Scientist: How does an antibody grip a surface where charged side chains sit among leucines and exposed backbone? Burying a polar group means paying for the water it loses.

The target is arsenate reductase from Pseudomonadota: MSVVLYHNPKCSTSRNALALLREQGVEPTVVEYLKTGWDRETLERLASRTGLGLSGLLRKKEADAKALLDAGADDEAILAAAIAQPILIERPIVETDKGAVIGRPVERVLEVL

The starting antibody Fv is: VH: QVQLQESGPGLVKPSETLSLTCTVSGFSVSDHILHWVRQAPGKGLEWLGVIYTIGKTKYNTPFTSRLTISVDTSKNQFSLKLSSVTAADTAVYYCARHHQSALAHWGQGTLVTVSS VL: EIVLTQSPDFQSVTPKEKVTITCRASQSIDNALHWYQQKPDQSPKLLIKHASILQSGIPSRFSGSGSGTDFTLTINSLEAEDAATYYCQQSEEIVLTFGQGTKLEIK

Structure prediction before any mutation:
Amino acid sequence: MSVVLYHNPKCSTSRNALALLREQGVEPTVVEYLKTGWDRETLERLASRTGLGLSGLLRKKEADAKALLDAGADDEAILAAAIAQPILIERPIVETDKGAVIGRPVERVLEVL
Amino acid sequence: QVQLQESGPGLVKPSETLSLTCTVSGFSVSDHILHWVRQAPGKGLEWLGVIYTIGKTKYNTPFTSRLTISVDTSKNQFSLKLSSVTAADTAVYYCARHHQSALAHWGQGTLVTVSS
Amino acid sequence: EIVLTQSPDFQSVTPKEKVTITCRASQSIDNALHWYQQKPDQSPKLLIKHASILQSGIPSRFSGSGSGTDFTLTINSLEAEDAATYYCQQSEEIVLTFGQGTKLEIK
Repeated sequence: MSVVLYHNPKCSTSRNALALLREQGVEPTVVEYLKTGWDRETLERLASRTGLGLSGLLRKKEADAKALLDAGADDEAILAAAIAQPILIERPIVETDKGAVIGRPVERVLEVL
Repeated sequence: QVQLQESGPGLVKPSETLSLTCTVSGFSVSDHILHWVRQAPGKGLEWLGVIYTIGKTKYNTPFTSRLTISVDTSKNQFSLKLSSVTAADTAVYYCARHHQSALAHWGQGTLVTVSS
Repeated sequence: EIVLTQSPDFQSVTPKEKVTITCRASQSIDNALHWYQQKPDQSPKLLIKHASILQSGIPSRFSGSGSGTDFTLTINSLEAEDAATYYCQQSEEIVLTFGQGTKLEIK
């Protein structure tokens, strides 16, 4: 099974997701999205595979993400903002051949294993 | 074509164990997350629990001591056992398949009556 | 436990009217809110997931909105076959809960 973890090592929930995957015998491909950034294809794929849509991927604790949500921003505005500011996307995200999930709470990771 | 079908006895005596089977087709039980939900006559929907593809389960709090959900991969089925039933457990029982945090496919439901 | 409170419990409606059903969560659930339709003697049917994403095969007169604690299901021009009970369901927590239901009947 191919498993990707979109990871922020400074985030405890993100570290807990990595630990949970390893506990299940899974070594994920770790993507530090704050270093690599996002591209349109990846964000559109994650929006679809989580079933959340692009707005549902936004990290509400970020003021700029909350502003986009409050303004009812369309997908193009959200994409442009997230590409410019990768922190606006919630973490952790786990993607497998079964789908994708935001690991909040971390047990949600089990939904795609 | 994704299909789920509940089966089991329609009548169970108080204090006994309610046992239901969900037979599925169009997918393998080993590849999908599966739920049980019930509905007492004239009442709303009540979530009972889930079984993950790795075999782990999670149950709604009132049922943790009485509920067992399990999978039989060889028969492509999953099941529910609810012990020590009372009249309050009379309901239509549904099995359902998980998709993106929602319950996208449901069985037709089976009524179980708990009565002396 | 996240409690979902729907309003109204019951509504008698005329075809062609716009109908609005609300669901209020006891705590923020972001957009982790799903809507189901259940016709008499039938199993529930998923209409909308994640507050606003209409499922394939569901008529475009159905729409959903909201985030956080307040959510709305709208039927823009009611048809007779829309007489049913509607449920919201949250998936913010692993333990799922449903609203108590809203029954729509045709006048």

Colleague: All the structures and outcomes here are computed predictions, with no binding measurements behind them. H: and L: mark the binder's heavy and light chains, target residues have no prefix, and numbering is sequential along each chain. Each variant is compared with the baseline, the best design so far.

Scientist: H:His98, in CDR-H3, rests against Glu111 on a target helix. Does H:His98Leu weaken binding?

Colleague: No, it is predicted to strengthen it, and becomes the baseline. Leucine still meets Glu111, and H:Ser101 gains a hydrogen bond to that glutamate, although H:Tyr52, L:His50 and L:Ile94 each lose a contact. Nonpolar packing beside a polar partner may suit Glu111.

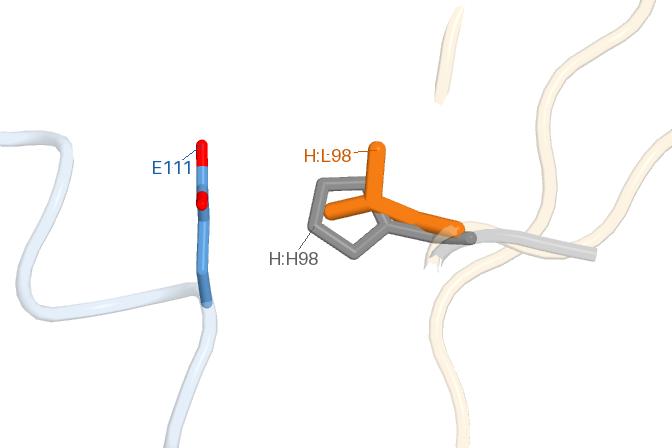
H:His98Leu is shown beside Glu111, with the old side chain gray, the new one orange and the target blue. The close-ups each come from a single predicted structure, whose polar contacts are dashed; the description keeps to bonds found in a majority of the models.

Scientist: Framework residue L:Lys49 touches Gly51 in a target loop. Is the L:Lys49Glu variant a weaker or stronger partner?

Colleague: Much weaker, the prediction suggests. No reliable pose emerges, so blaming the charge reversal is only a guess.

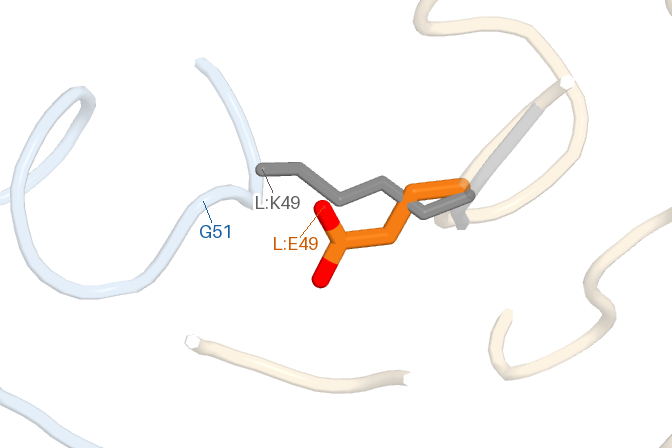
L:Lys49Glu is overlaid on the earlier pose near Gly51.

Scientist: H:Ile33, in CDR-H1, also lies against Glu111. Would H:Ile33Pro be expected to raise or lower binding?

Colleague: Raise it, most likely, so it is kept. Proline retains that contact, and H:Ile54 now reaches Leu110. The rigid ring may favor a loop shape that fits this helix.

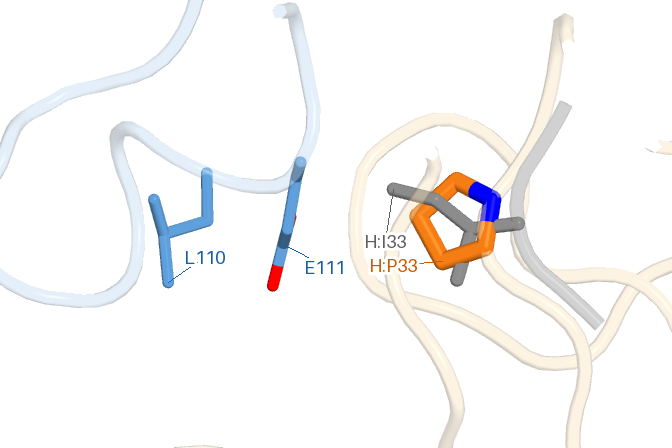
H:Ile33Pro appears with Leu110 and Glu111.

Scientist: H:Ser101 hydrogen-bonds to Glu111, and L:Asp30 in CDR-L1 forms a salt bridge with Lys60. Would the antibody bind better or worse after H:Ser101Pro with L:Asp30Tyr?

Colleague: Far worse, as modelled, and its placement is uncertain. Removing both the hydroxyl and the negative charge plausibly costs those interactions, but neither mutation can be singled out.

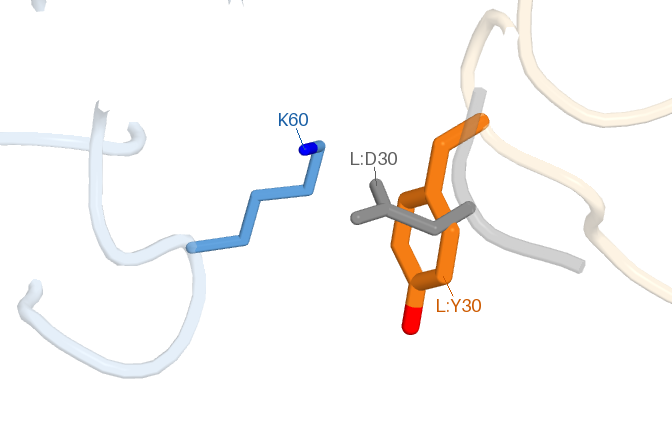
L:Asp30Tyr appears with Lys60.

Scientist: H:Ile54 in CDR-H2 touches Gln24 and Leu110, while L:Ser91 in CDR-L3 hydrogen-bonds through its backbone to Arg108. Is H:Ile54Val with L:Ser91His harmful or helpful?

Colleague: Helpful in the prediction, and both carry forward. Valine keeps Gln24 and trades Leu110 for Leu113, while histidine preserves the backbone bond. Either could supply the improvement.

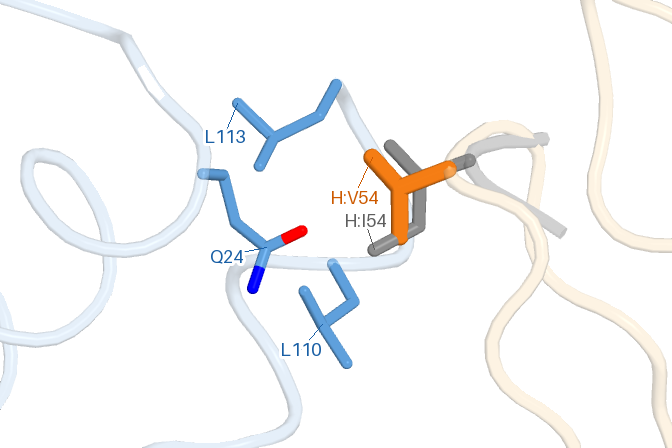
H:Ile54Val is shown among Gln24, Leu110 and Leu113.

Scientist: Given that L:His91 holds Arg108 through its backbone, would L:His91Thr be a gain or a loss?

Colleague: A predicted loss. The backbone bond survives, so the contacts don't explain it.

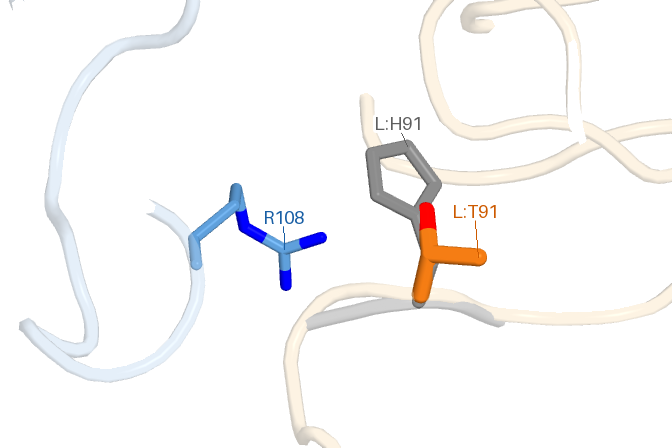
L:His91Thr is shown beside Arg108.

Scientist: Now take the Glu111 partner H:Ser101 along with that Arg108 partner. Does H:Ser101Gly with L:His91Thr weaken binding?

Colleague: Yes, predicted binding falls sharply. Threonine keeps the backbone bond and H:Asp31 picks up Lys98, but glycine has no stable contact. Since this fares worse than L:His91Thr alone, losing the serine probably adds harm, through the missing hydrogen bond or a looser loop.

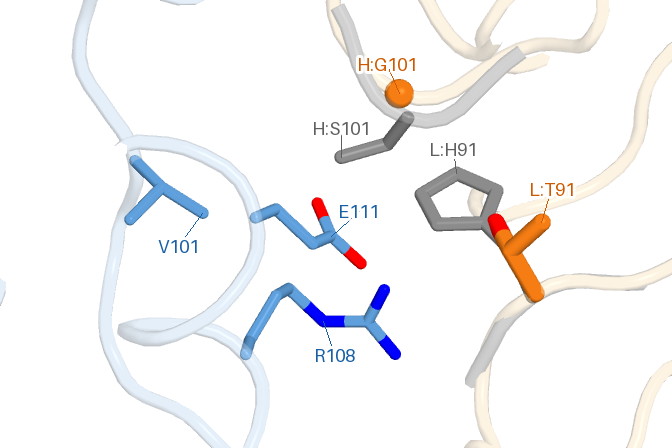
H:Ser101Gly and L:His91Thr appear with Val101, Arg108 and Glu111.

Scientist: H:Thr53, in CDR-H2, hydrogen-bonds to the backbone of Leu113. Is the H:Thr53Phe variant a weaker or stronger partner?

Colleague: Far weaker, by the prediction. Phenylalanine leans on Leu113 without that bond, and H:Val54 loses Gln24. New contacts from H:Asp31 to Lys98 and L:His91 to Glu111 don't compensate. The spot seems to suit a small hydroxyl-bearing side chain.

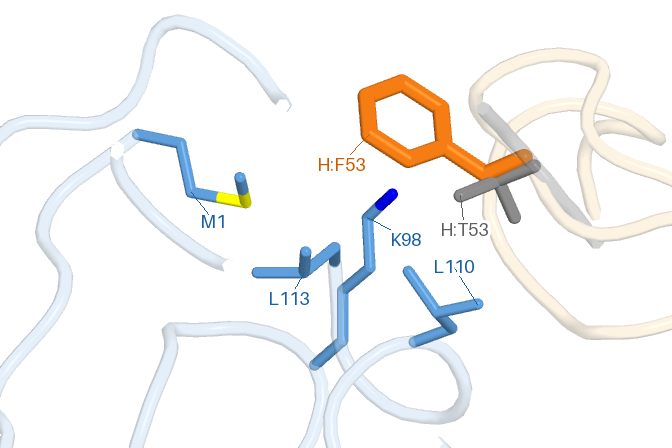
H:Thr53Phe is shown with Met1, Lys98, Leu110 and Leu113.

Scientist: H:Pro33 sits against Glu111. Would H:Pro33Asn be expected to raise or lower binding?

Colleague: Lower it, most likely. Asparagine hydrogen-bonds to the Glu111 backbone, and L:His91 gains bonds to Arg108 and Glu111. These may not repay the cost of shedding water and giving up proline's rigidity.

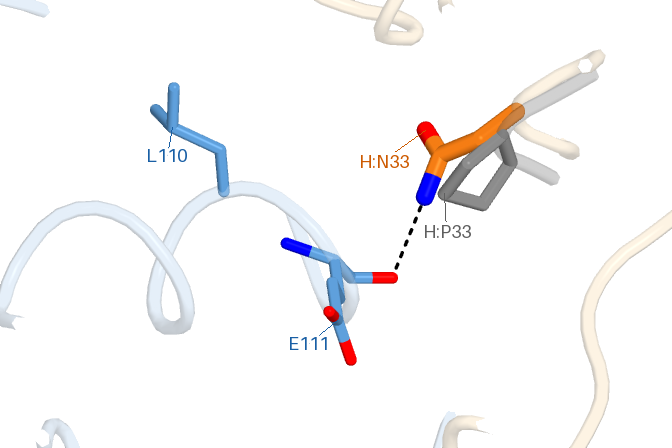
H:Pro33Asn appears beside Leu110 and Glu111.

Scientist: L:Ile53, in CDR-L2, touches Leu52. Would binding be better or worse with L:Ile53Ser plus that same H:Pro33Asn next to Glu111?

Colleague: Worse than the baseline, as computed. Asparagine both bonds to and lies against Glu111, and H:Lys56 gains a salt bridge with Glu23, but serine leaves Leu52 and only grazes Gly51. H:Pro33Asn already loses alone, so the serine's share is unclear.

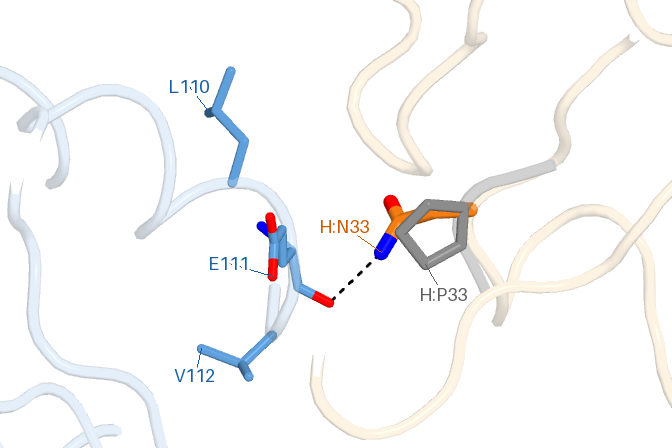
H:Pro33Asn is shown with Leu110, Glu111 and Val112.

Scientist: L:Ala32, in CDR-L1, has no lasting contact with the target. Is L:Ala32Ser harmful or helpful?

Colleague: Harmful, the model suggests. Serine makes no lasting contact either, while L:His91 gains contacts with Arg108 and Glu111. Nothing there accounts for the decline.

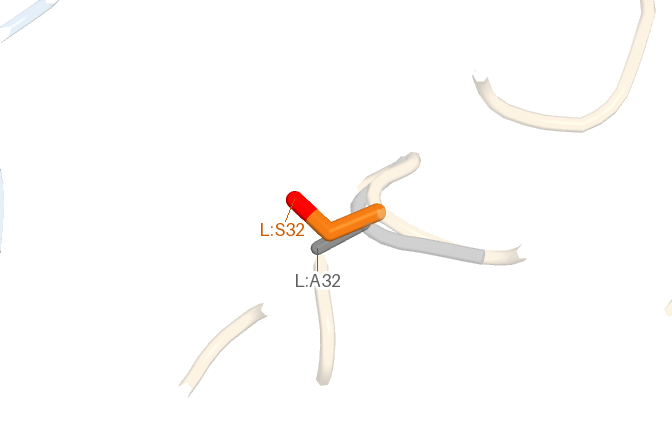
L:Ala32Ser is shown with no target residue close enough to draw.

Scientist: H:Tyr52 in CDR-H2 lies across Leu110 and Glu111 in this baseline, and H:Ser101 bonds to Glu111. Would H:Tyr52Lys with H:Ser101Thr be a gain or a loss?

Colleague: A large predicted loss, with no dependable pose. Lysine may be a poor substitute for the aromatic surface, or threonine's extra methyl may crowd the site; the pair can't tell us which.

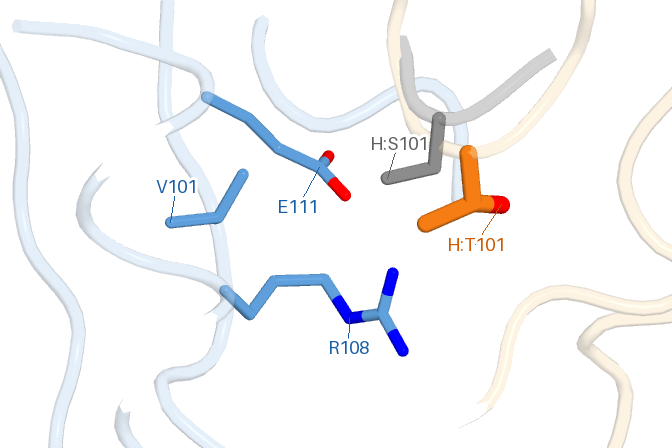
H:Ser101Thr is overlaid on the earlier pose with Val101, Arg108 and Glu111.

Scientist: H:Ala104, in CDR-H3, makes no persistent target contact. Does H:Ala104Asp weaken binding?

Colleague: No, modelled binding strengthens, and the mutation joins the baseline. Aspartate makes no persistent contact either, so the cause is unclear, though an effect on loop shape is possible.

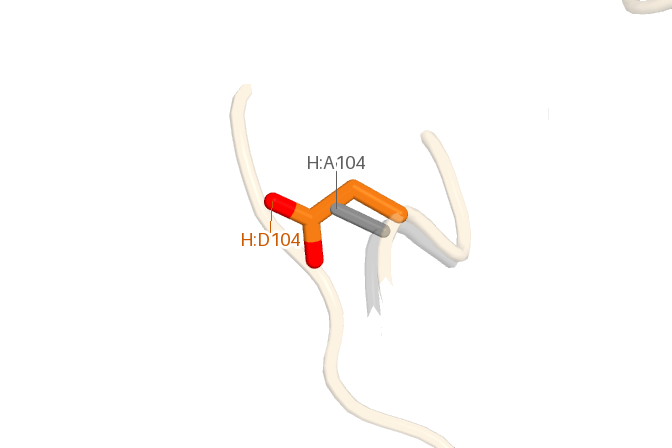
H:Ala104Asp is shown with no target residue within drawing range.

Scientist: H:Leu98 rests on the acidic Glu111. Is the H:Leu98Arg variant a weaker or stronger partner?

Colleague: Much weaker in the prediction, even though arginine keeps the contact and adds a salt bridge. Leucine outranks both histidine and arginine here, suggesting that a compact nonpolar side chain matters more than an opposite charge.

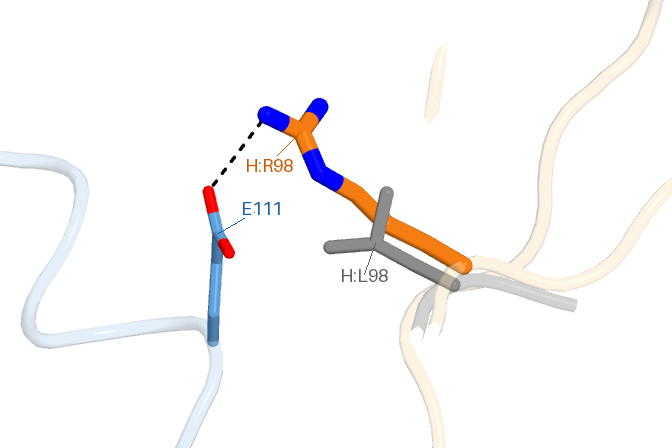
H:Leu98Arg appears beside Glu111.

Scientist: H:Ser30 in CDR-H1 bonds through its backbone to Lys98, and L:Lys49 touches Gly51. Would H:Ser30Tyr with L:Lys49Asn be expected to raise or lower binding?

Colleague: Lower it greatly, most likely. Tyrosine keeps the backbone bond, but asparagine only brushes Gly51, the antibody shifts, and L:Asp30 loses its packing against Lys60. Both variants replacing L:Lys49 fare badly, which casts suspicion on that change without clearing the tyrosine.

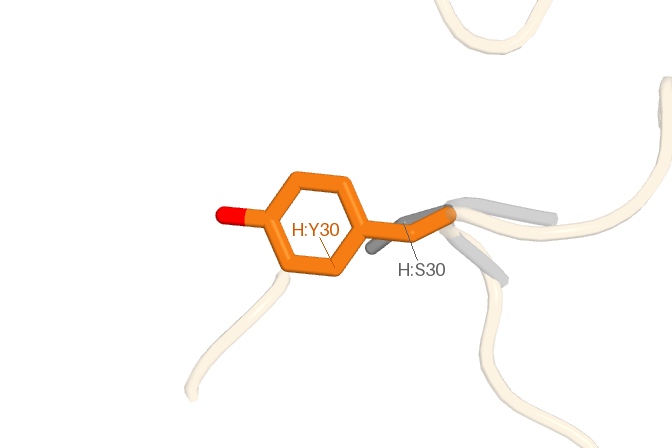
H:Ser30Tyr is shown with no target residue near enough to include.

Scientist: Which design ranks highest overall?

Colleague: The one carrying H:Ile33Pro, H:Ile54Val, H:His98Leu, H:Ala104Asp and L:Ser91His. It ranks far above the start, with a confidently predicted interface.

Its sequence is: VH: QVQLQESGPGLVKPSETLSLTCTVSGFSVSDHPLHWVRQAPGKGLEWLGVIYTVGKTKYNTPFTSRLTISVDTSKNQFSLKLSSVTAADTAVYYCARLHQSALDHWGQGTLVTVSS VL: EIVLTQSPDFQSVTPKEKVTITCRASQSIDNALHWYQQKPDQSPKLLIKHASILQSGIPSRFSGSGSGTDFTLTINSLEAEDAATYYCQQHEEIVLTFGQGTKLEIK

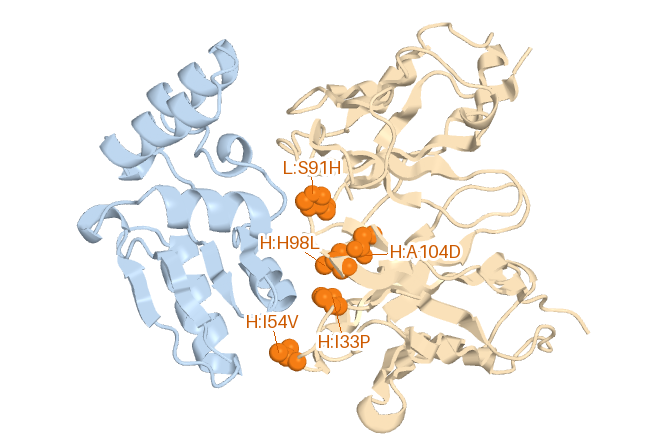
The final complex shows the target in pale blue and the binder in pale orange, with side chains that differ from the start as orange spheres.

Scientist: So what does this target want from a binder?

Colleague: The predictions favor surrounding Glu111 with packing from H:Pro33, H:Leu98 and aromatic H:Tyr52, while small, polar H:Ser101 supplies a hydrogen bond. At Leu113 they favor the hydroxyl-bearing H:Thr53 beside nonpolar H:Val54. Polar H:Gln100 bonds to the backbone of Ser48 and Arg49, and H:Ser30 offers its own backbone to Lys98.

On the light chain, the favored design pairs acidic L:Asp30 with Lys60, keeps L:Lys49 and L:His50 against Gly51 and Leu52, and lays nonpolar L:Ile94 on Pro105 and Glu107. L:His91 is preferred to threonine beside Arg108, and H:Asp104 to alanine despite making no steady contact.

The predictions disfavor arginine at H:98, asparagine at H:33, a bulky ring at H:53, charge reversal at L:49 and, probably, replacing H:Ser101. An added hydrogen bond or salt bridge is not enough to improve predicted binding here; the side chain's size and shape apparently have to fit as well.